# An antibody Fv against a helical face of a DUF7674 protein

The surface this binder covers is a largely helical patch on a DUF7674 family protein from the Chryseobacterium group. Two stretches, far apart in sequence, bring together hydrophobic side chains and a border of charged and polar ones.

Target sequence: MNKLNEEKAVEYIKQSFPKMESEIFSISGEHNFGCVLQLMVDRTKMLLDESNLFEIIEVIKKTEWIYKNGNSYVRYMIENIFVLCFNSLKKRAQTQQWKIIEQEICSDFLTIYNHQTQNNKMINSNY

Starting Fv sequence: VH: QVQLVQSGAEVKKPGASVKLSCKASGFTFTDAYISWVRQAPGQGLEWMGEIRTKNGKTNYAQKFQGRVTITADTSTSTAYMELSSLRSEDTAVYYCARPGETTSRSSGGTILIGFDSWGQGTLVTVSS VL: DIQMTQSPSSLSASVGDKVTITCHASQGLYRRLAWYQQKPGKAPKPLIYAASNLQSGVPSRFSGGGSGADYTLTISSLQPEDFATYYCQQYFQTPYTFGQGTKVEIK

The structures and binding outcomes that follow are computed estimates, and none has been measured. HC and LC denote the binder's heavy and light chains, numbered sequentially along each chain rather than by an antibody scheme. Each step mutates the parent, meaning the best design so far.

At the start, LC Y30, R32 and F92 cover the target from L53 to K61 and from I100 to E104. The heavy chain reaches target T95, Q96, K99, I100 and Q103.

## The light chain on the helical face

Step 1 combines HC I111L with LC Y30S. Relative to the parent, the pair is predicted to weaken association with the target greatly. In the parent, HC I111 in CDR-H3 rests on target Q103, while LC Y30 in CDR-L1 lies against target F54, I57, K61 and E104 and hydrogen bonds to E58. The variant yields no reliable pose. Serine keeps a hydroxyl but lacks the ring's surface and reach, a plausible cause of the loss, although the two mutations cannot be separated. The parent stays.

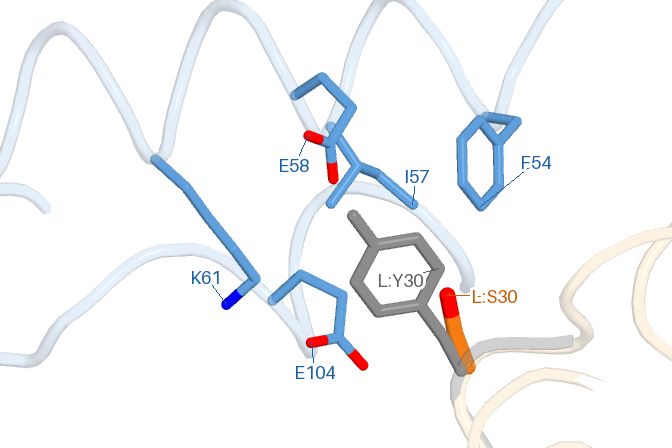
LC Y30S, overlaid on the parent's pose near target F54, I57, E58, K61 and E104, with the old side chain gray, the new one orange and target residues blue. These views use one predicted model apiece and draw its polar contacts as dashes; only those that persist from model to model count as bonds in the text.

Step 2 makes LC R32H and LC Y91W. Our model suggests that together they severely hinder recognition of the target. LC R32 in CDR-L1 packs against target I100, Q103 and E104, hydrogen bonds to the I100 backbone and to Q103, and forms a salt bridge with E104. LC Y91 in CDR-L3 only grazes target I100. Histidine is shorter than arginine and mostly uncharged, and tryptophan needs more room than tyrosine. Either could matter, and the variant cannot be placed with confidence. Neither mutation is kept.

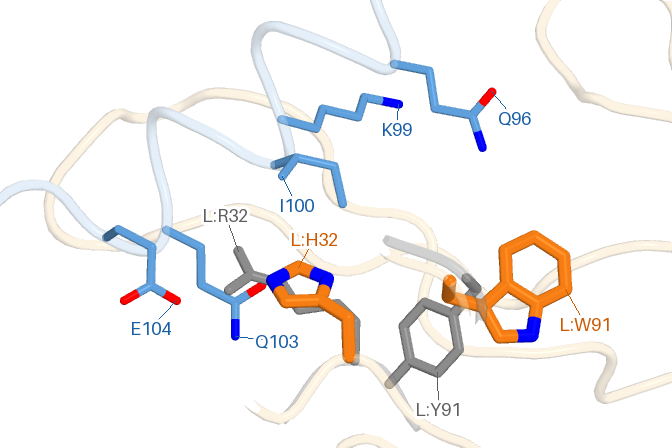
LC R32H and Y91W, overlaid on the parent's pose near target Q96, K99, I100, Q103 and E104.

## CDR-H3 beside target K99 and Q103

Step 3 makes HC S106K. After this mutation, the predicted affinity for the target is higher. Neither the serine nor the lysine holds a steady contact with the target, so the contacts do not explain the gain. An indirect effect on the long CDR-H3 loop is possible. This variant becomes the parent.

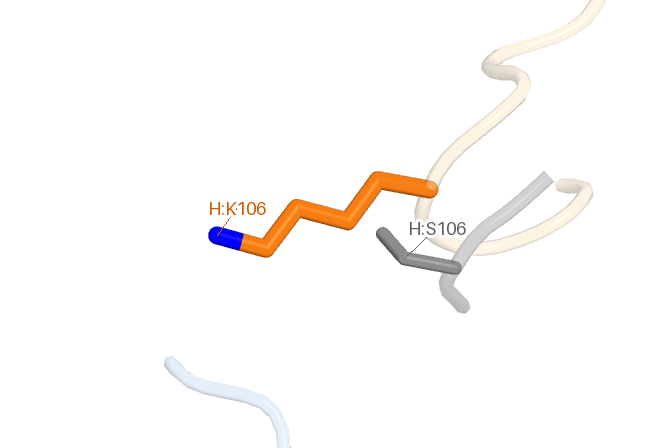
HC S106K, with no target residue close enough to be drawn.

Step 4 makes HC I111S. Benchmarked against the parent, the variant ranks lower for predicted binding. HC I111 only brushes target Q103 in this parent, and serine does the same, but the surrounding contacts shift. Hydrogen bonds appear from the HC T110 backbone to target Q103 and from LC Y96 to target Q96. Meanwhile HC T110 stops packing against target K99, and HC L112 loses target Q96 and I100. The isoleucine may help position its neighbors, whose packing seems worth more than the new hydrogen bonds. It is retained.

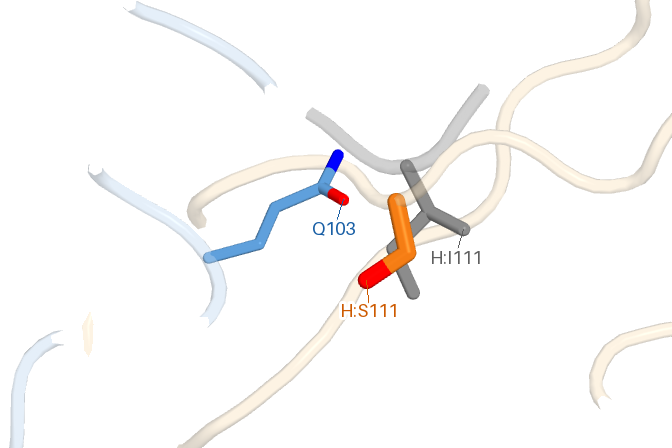
HC I111S beside target Q103.

Step 5 makes HC E101Y. The predicted outcome for engagement of the target is a large loss. The parent's glutamate, in CDR-H3, forms a salt bridge with target K99, whereas the variant has no dependable pose. Tyrosine removes the negative charge and adds a bulky ring, so the likely explanation is a lost charge pair, perhaps with crowding. The glutamate stays.

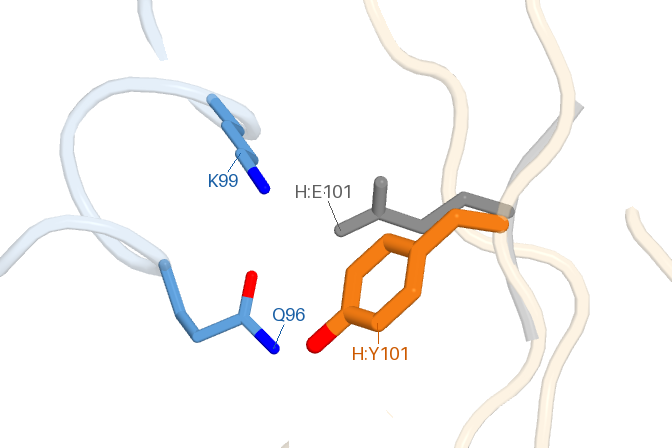
HC E101Y, overlaid on the parent's pose near target Q96 and K99.

## CDR-L1 and accompanying heavy-chain sites

Step 6 pairs HC T53P with LC R32Y. What the pair does to modelled binding is weaken it sharply. HC T53 in CDR-H2 has no steady target contact, though proline could distort its loop. Tyrosine at LC 32 cannot reproduce arginine's salt bridge with target E104 and offers fewer hydrogen-bond donors for I100 and Q103. No trustworthy pose emerges, and this step alone cannot apportion the loss. Both mutations are dropped.

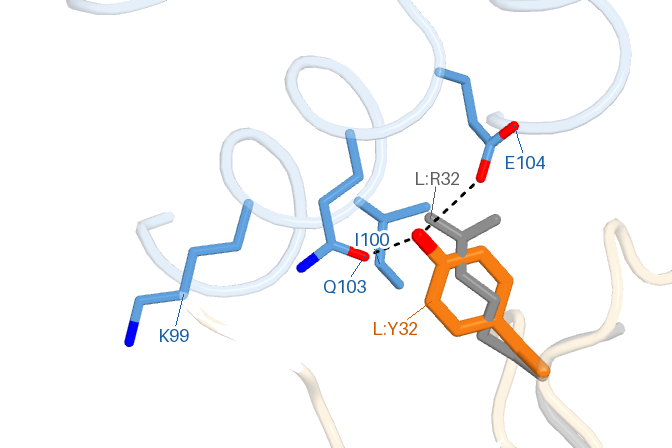
LC R32Y near target K99, I100, Q103 and E104.

Step 7 combines HC I111L with LC Y30H. Relative to the parent, the computed association is much weaker, and the pose is again uncertain. HC I111 has only marginal contact with target Q103. At LC 30, histidine keeps a ring, but a smaller one that may not both cover target F54 and I57 and reach E58. That reading fits step 1 too, yet both steps include HC I111L, which could be responsible in each. The parent is unchanged.

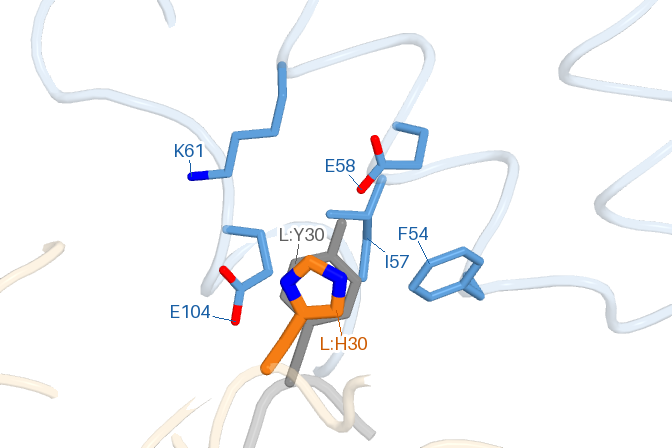
LC Y30H near target F54, I57, E58, K61 and E104.

## The CDR3 loops and the rim around target F54

Step 8 makes HC R105E and LC Q93N. Our model suggests that the pair greatly enhances recognition of the target. HC 105, in CDR-H3, has no steady target contact before or after its charge reversal. In CDR-L3, LC Q93 merely skims target S51, L53 and F54, whereas asparagine hydrogen bonds to the S51 backbone and packs against L53. Elsewhere, HC K57 gains contact with target Q94. The shorter amide appears to fit this edge better, but the gain can be credited only to the pair. Both mutations pass into the new parent.

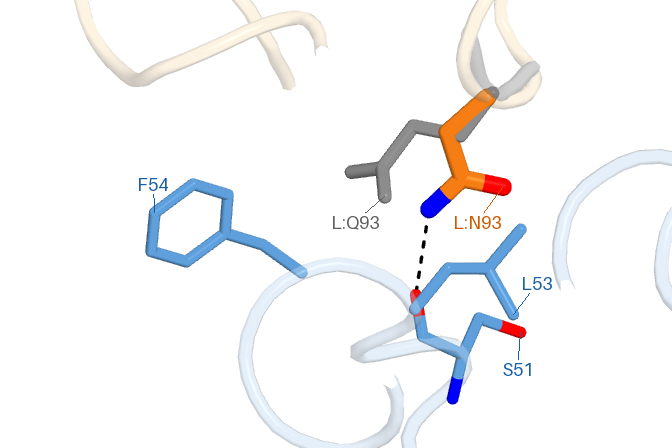
LC Q93N beside target S51, L53 and F54.

Step 9 makes HC L112F and LC G28I. After these mutations, the predicted affinity is far lower, with no convincing pose. HC L112 in CDR-H3 nestles against target Q96, K99 and I100, where a rigid phenyl ring may not fit. LC G28 in CDR-L1 lies at the fringe of target F54, and a branched side chain there could clash or restrict the backbone. Either enlargement might be responsible, and both are discarded.

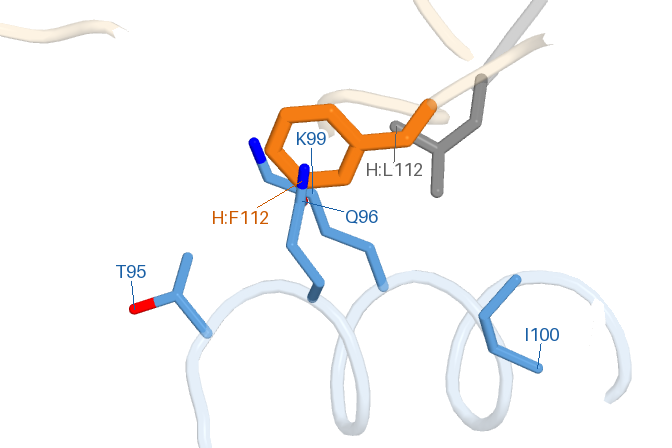
HC L112F, overlaid on the parent's pose near target T95, Q96, K99 and I100.

Step 10 makes LC R32Y alone. Benchmarked against the parent, it ranks far lower for predicted binding. The arginine's network with target I100, Q103 and E104 gives way to a complex that cannot be modelled reliably. This mutation is therefore sufficient for a large loss without the proline of step 6. Since histidine is also short of a dependable positive charge, the loss of that charge offers an explanation consistent with step 2. Arginine stays.

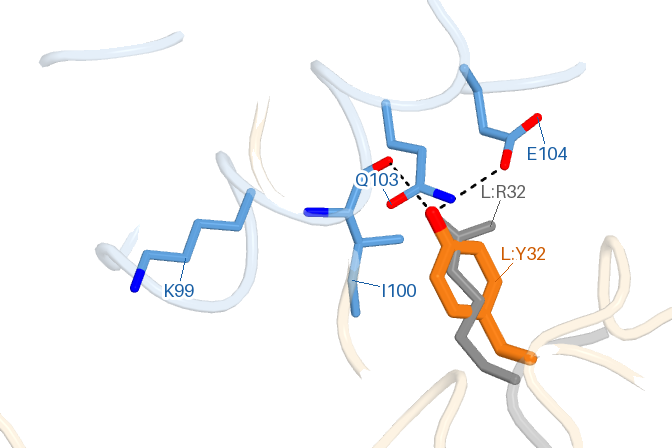
LC R32Y with target K99, I100, Q103 and E104.

Step 11 makes LC Q27Y. The computed outcome for engagement of the target is a large loss. The glutamine in CDR-L1 makes only glancing contact with target F54, and the variant has no well-defined pose. So faint a contact does not explain the size of the effect, though the ring might disturb the loop that carries LC Y30 and R32. The mutation is set aside.

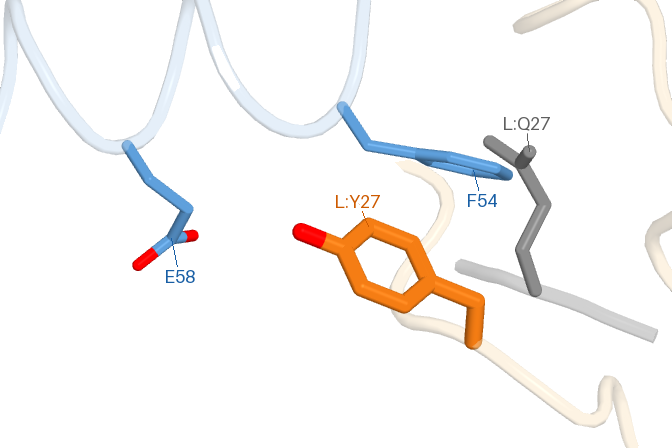
LC Q27Y near target F54 and E58.

## CDR-H2 and the light-chain contacts

Step 12 makes HC R52D. What this does to predicted binding is strengthen it. The arginine in CDR-H2 hydrogen bonds to target T95 and packs against it. Aspartate also hydrogen bonds to T95, and HC Y33 in CDR-H1 takes over the packing. Because a threonine hydroxyl can donate or accept a hydrogen bond, it can partner either residue, and the shorter one may let the tyrosine approach. This variant becomes the parent.

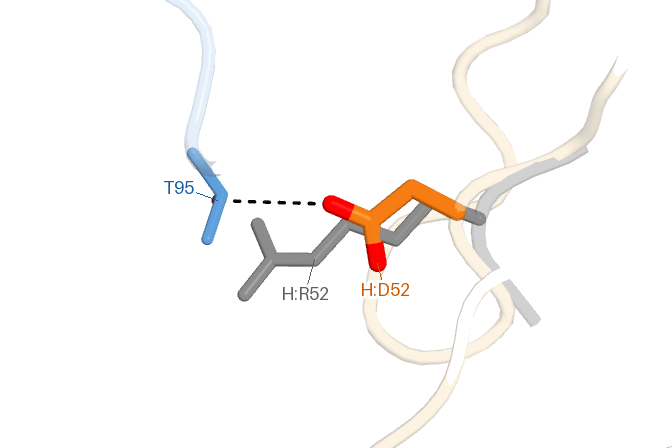
HC R52D beside target T95.

Step 13 makes LC R32Y in this new background. Relative to the parent, it is predicted to weaken association markedly. Here a pose is available: tyrosine packs against target I100 and E104 and hydrogen bonds to E104. Gone are the salt bridge, the hydrogen bond to the I100 backbone and all contact with Q103. A neutral hydroxyl appears to be a poor substitute for a charged group that links several partners. Arginine is retained.

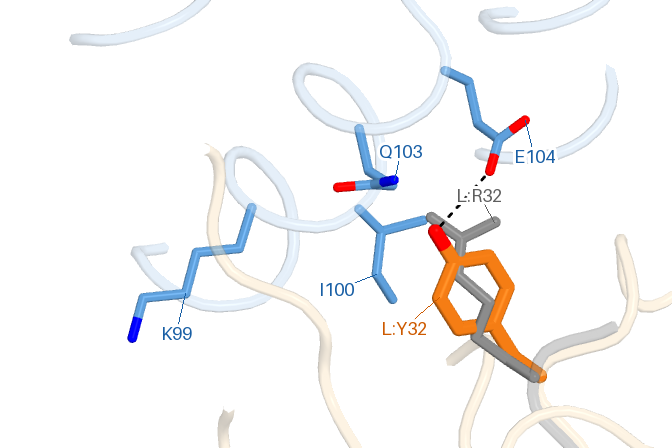
LC R32Y shown against target K99, I100, Q103 and E104.

Step 14 combines HC P99Y with LC F92V. Our model suggests that the pair strongly hinders recognition, leaving no credible pose. HC P99 hardly reaches target Q96 but may shape the base of CDR-H3. LC F92 in CDR-L3 covers target L53, F54, I57 and I100, a hydrophobic cluster joining the two stretches of the patch. Valine is probably too small to span it, although the loss of proline could also contribute. Neither mutation is carried forward.

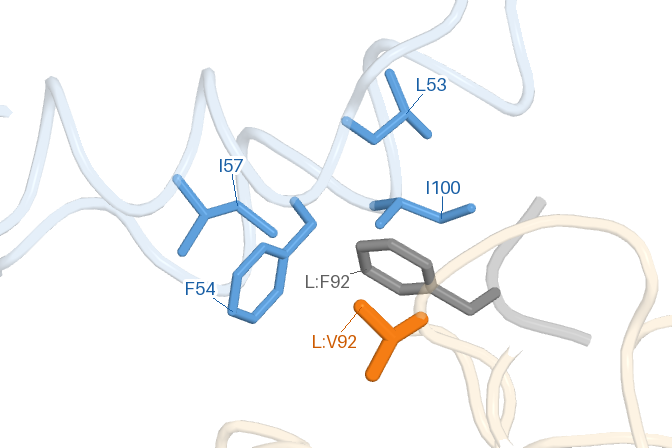
LC F92V near target L53, F54, I57 and I100.

Step 15 makes LC N93D. After this mutation, the predicted affinity is lower. Aspartate still packs against target L53, but the hydrogen bond to the S51 backbone disappears. The two side chains are almost the same shape, so asparagine probably donates that bond through its amide, which a carboxylate cannot do. Glutamine's earlier lack of this bond suggests that length matters too. Asparagine stays.

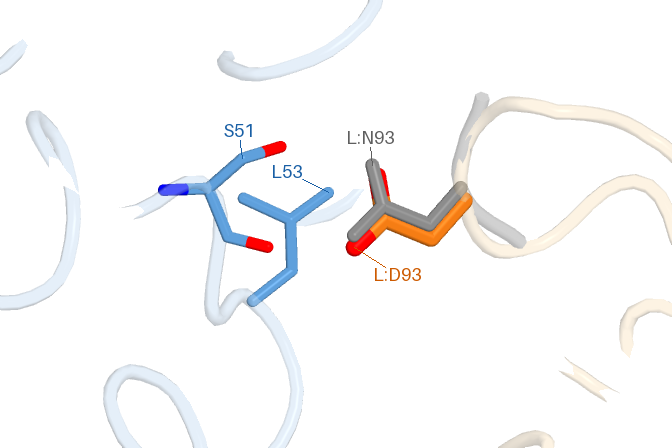
LC N93D beside target S51 and L53.

## The interface as a whole

The best design is the step 12 variant, carrying HC R52D, R105E and S106K with LC Q93N. It is predicted to bind far better than the starting Fv, and its modelled interface is confident.

Final Fv sequence: VH: QVQLVQSGAEVKKPGASVKLSCKASGFTFTDAYISWVRQAPGQGLEWMGEIDTKNGKTNYAQKFQGRVTITADTSTSTAYMELSSLRSEDTAVYYCARPGETTSEKSGGTILIGFDSWGQGTLVTVSS VL: DIQMTQSPSSLSASVGDKVTITCHASQGLYRRLAWYQQKPGKAPKPLIYAASNLQSGVPSRFSGGGSGADYTLTISSLQPEDFATYYCQQYFNTPYTFGQGTKVEIK

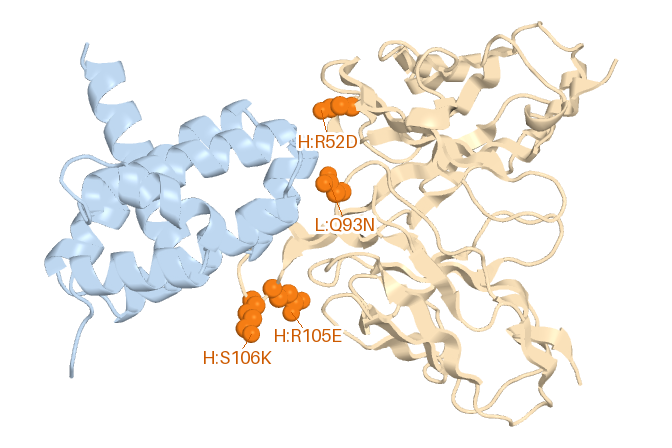
The final complex, with the target pale blue, the binder pale orange and side chains that differ from the start shown as orange spheres.

On the light chain, the predictions favor a long, positively charged hydrogen-bond donor at LC 32, facing target I100, Q103 and E104. They favor a short, neutral amide at LC 93 for the target S51 backbone. The aromatic rings of LC Y30 and F92 cover the hydrophobic area around target F54 and I57, though their replacements are tested only in pairs.

On the heavy chain, the predictions favor an acid at HC 101 opposite target K99 and a short hydrogen-bonding residue at HC 52 for target T95. HC Y33 packs against target T95 and Q96, and HC N59 hydrogen bonds to target Q94. Isoleucine at HC 111 appears to support the packing of HC T110 and L112 around target K99. HC E105 and K106 belong to the favored design but have no steady target contact.

The predictions disfavor tyrosine at LC 27, LC 32 and HC 101, serine at HC 111 and aspartate at LC 93. With less certainty, they also argue against shrinking LC Y30 or F92 and against enlarging HC L112 or LC G28.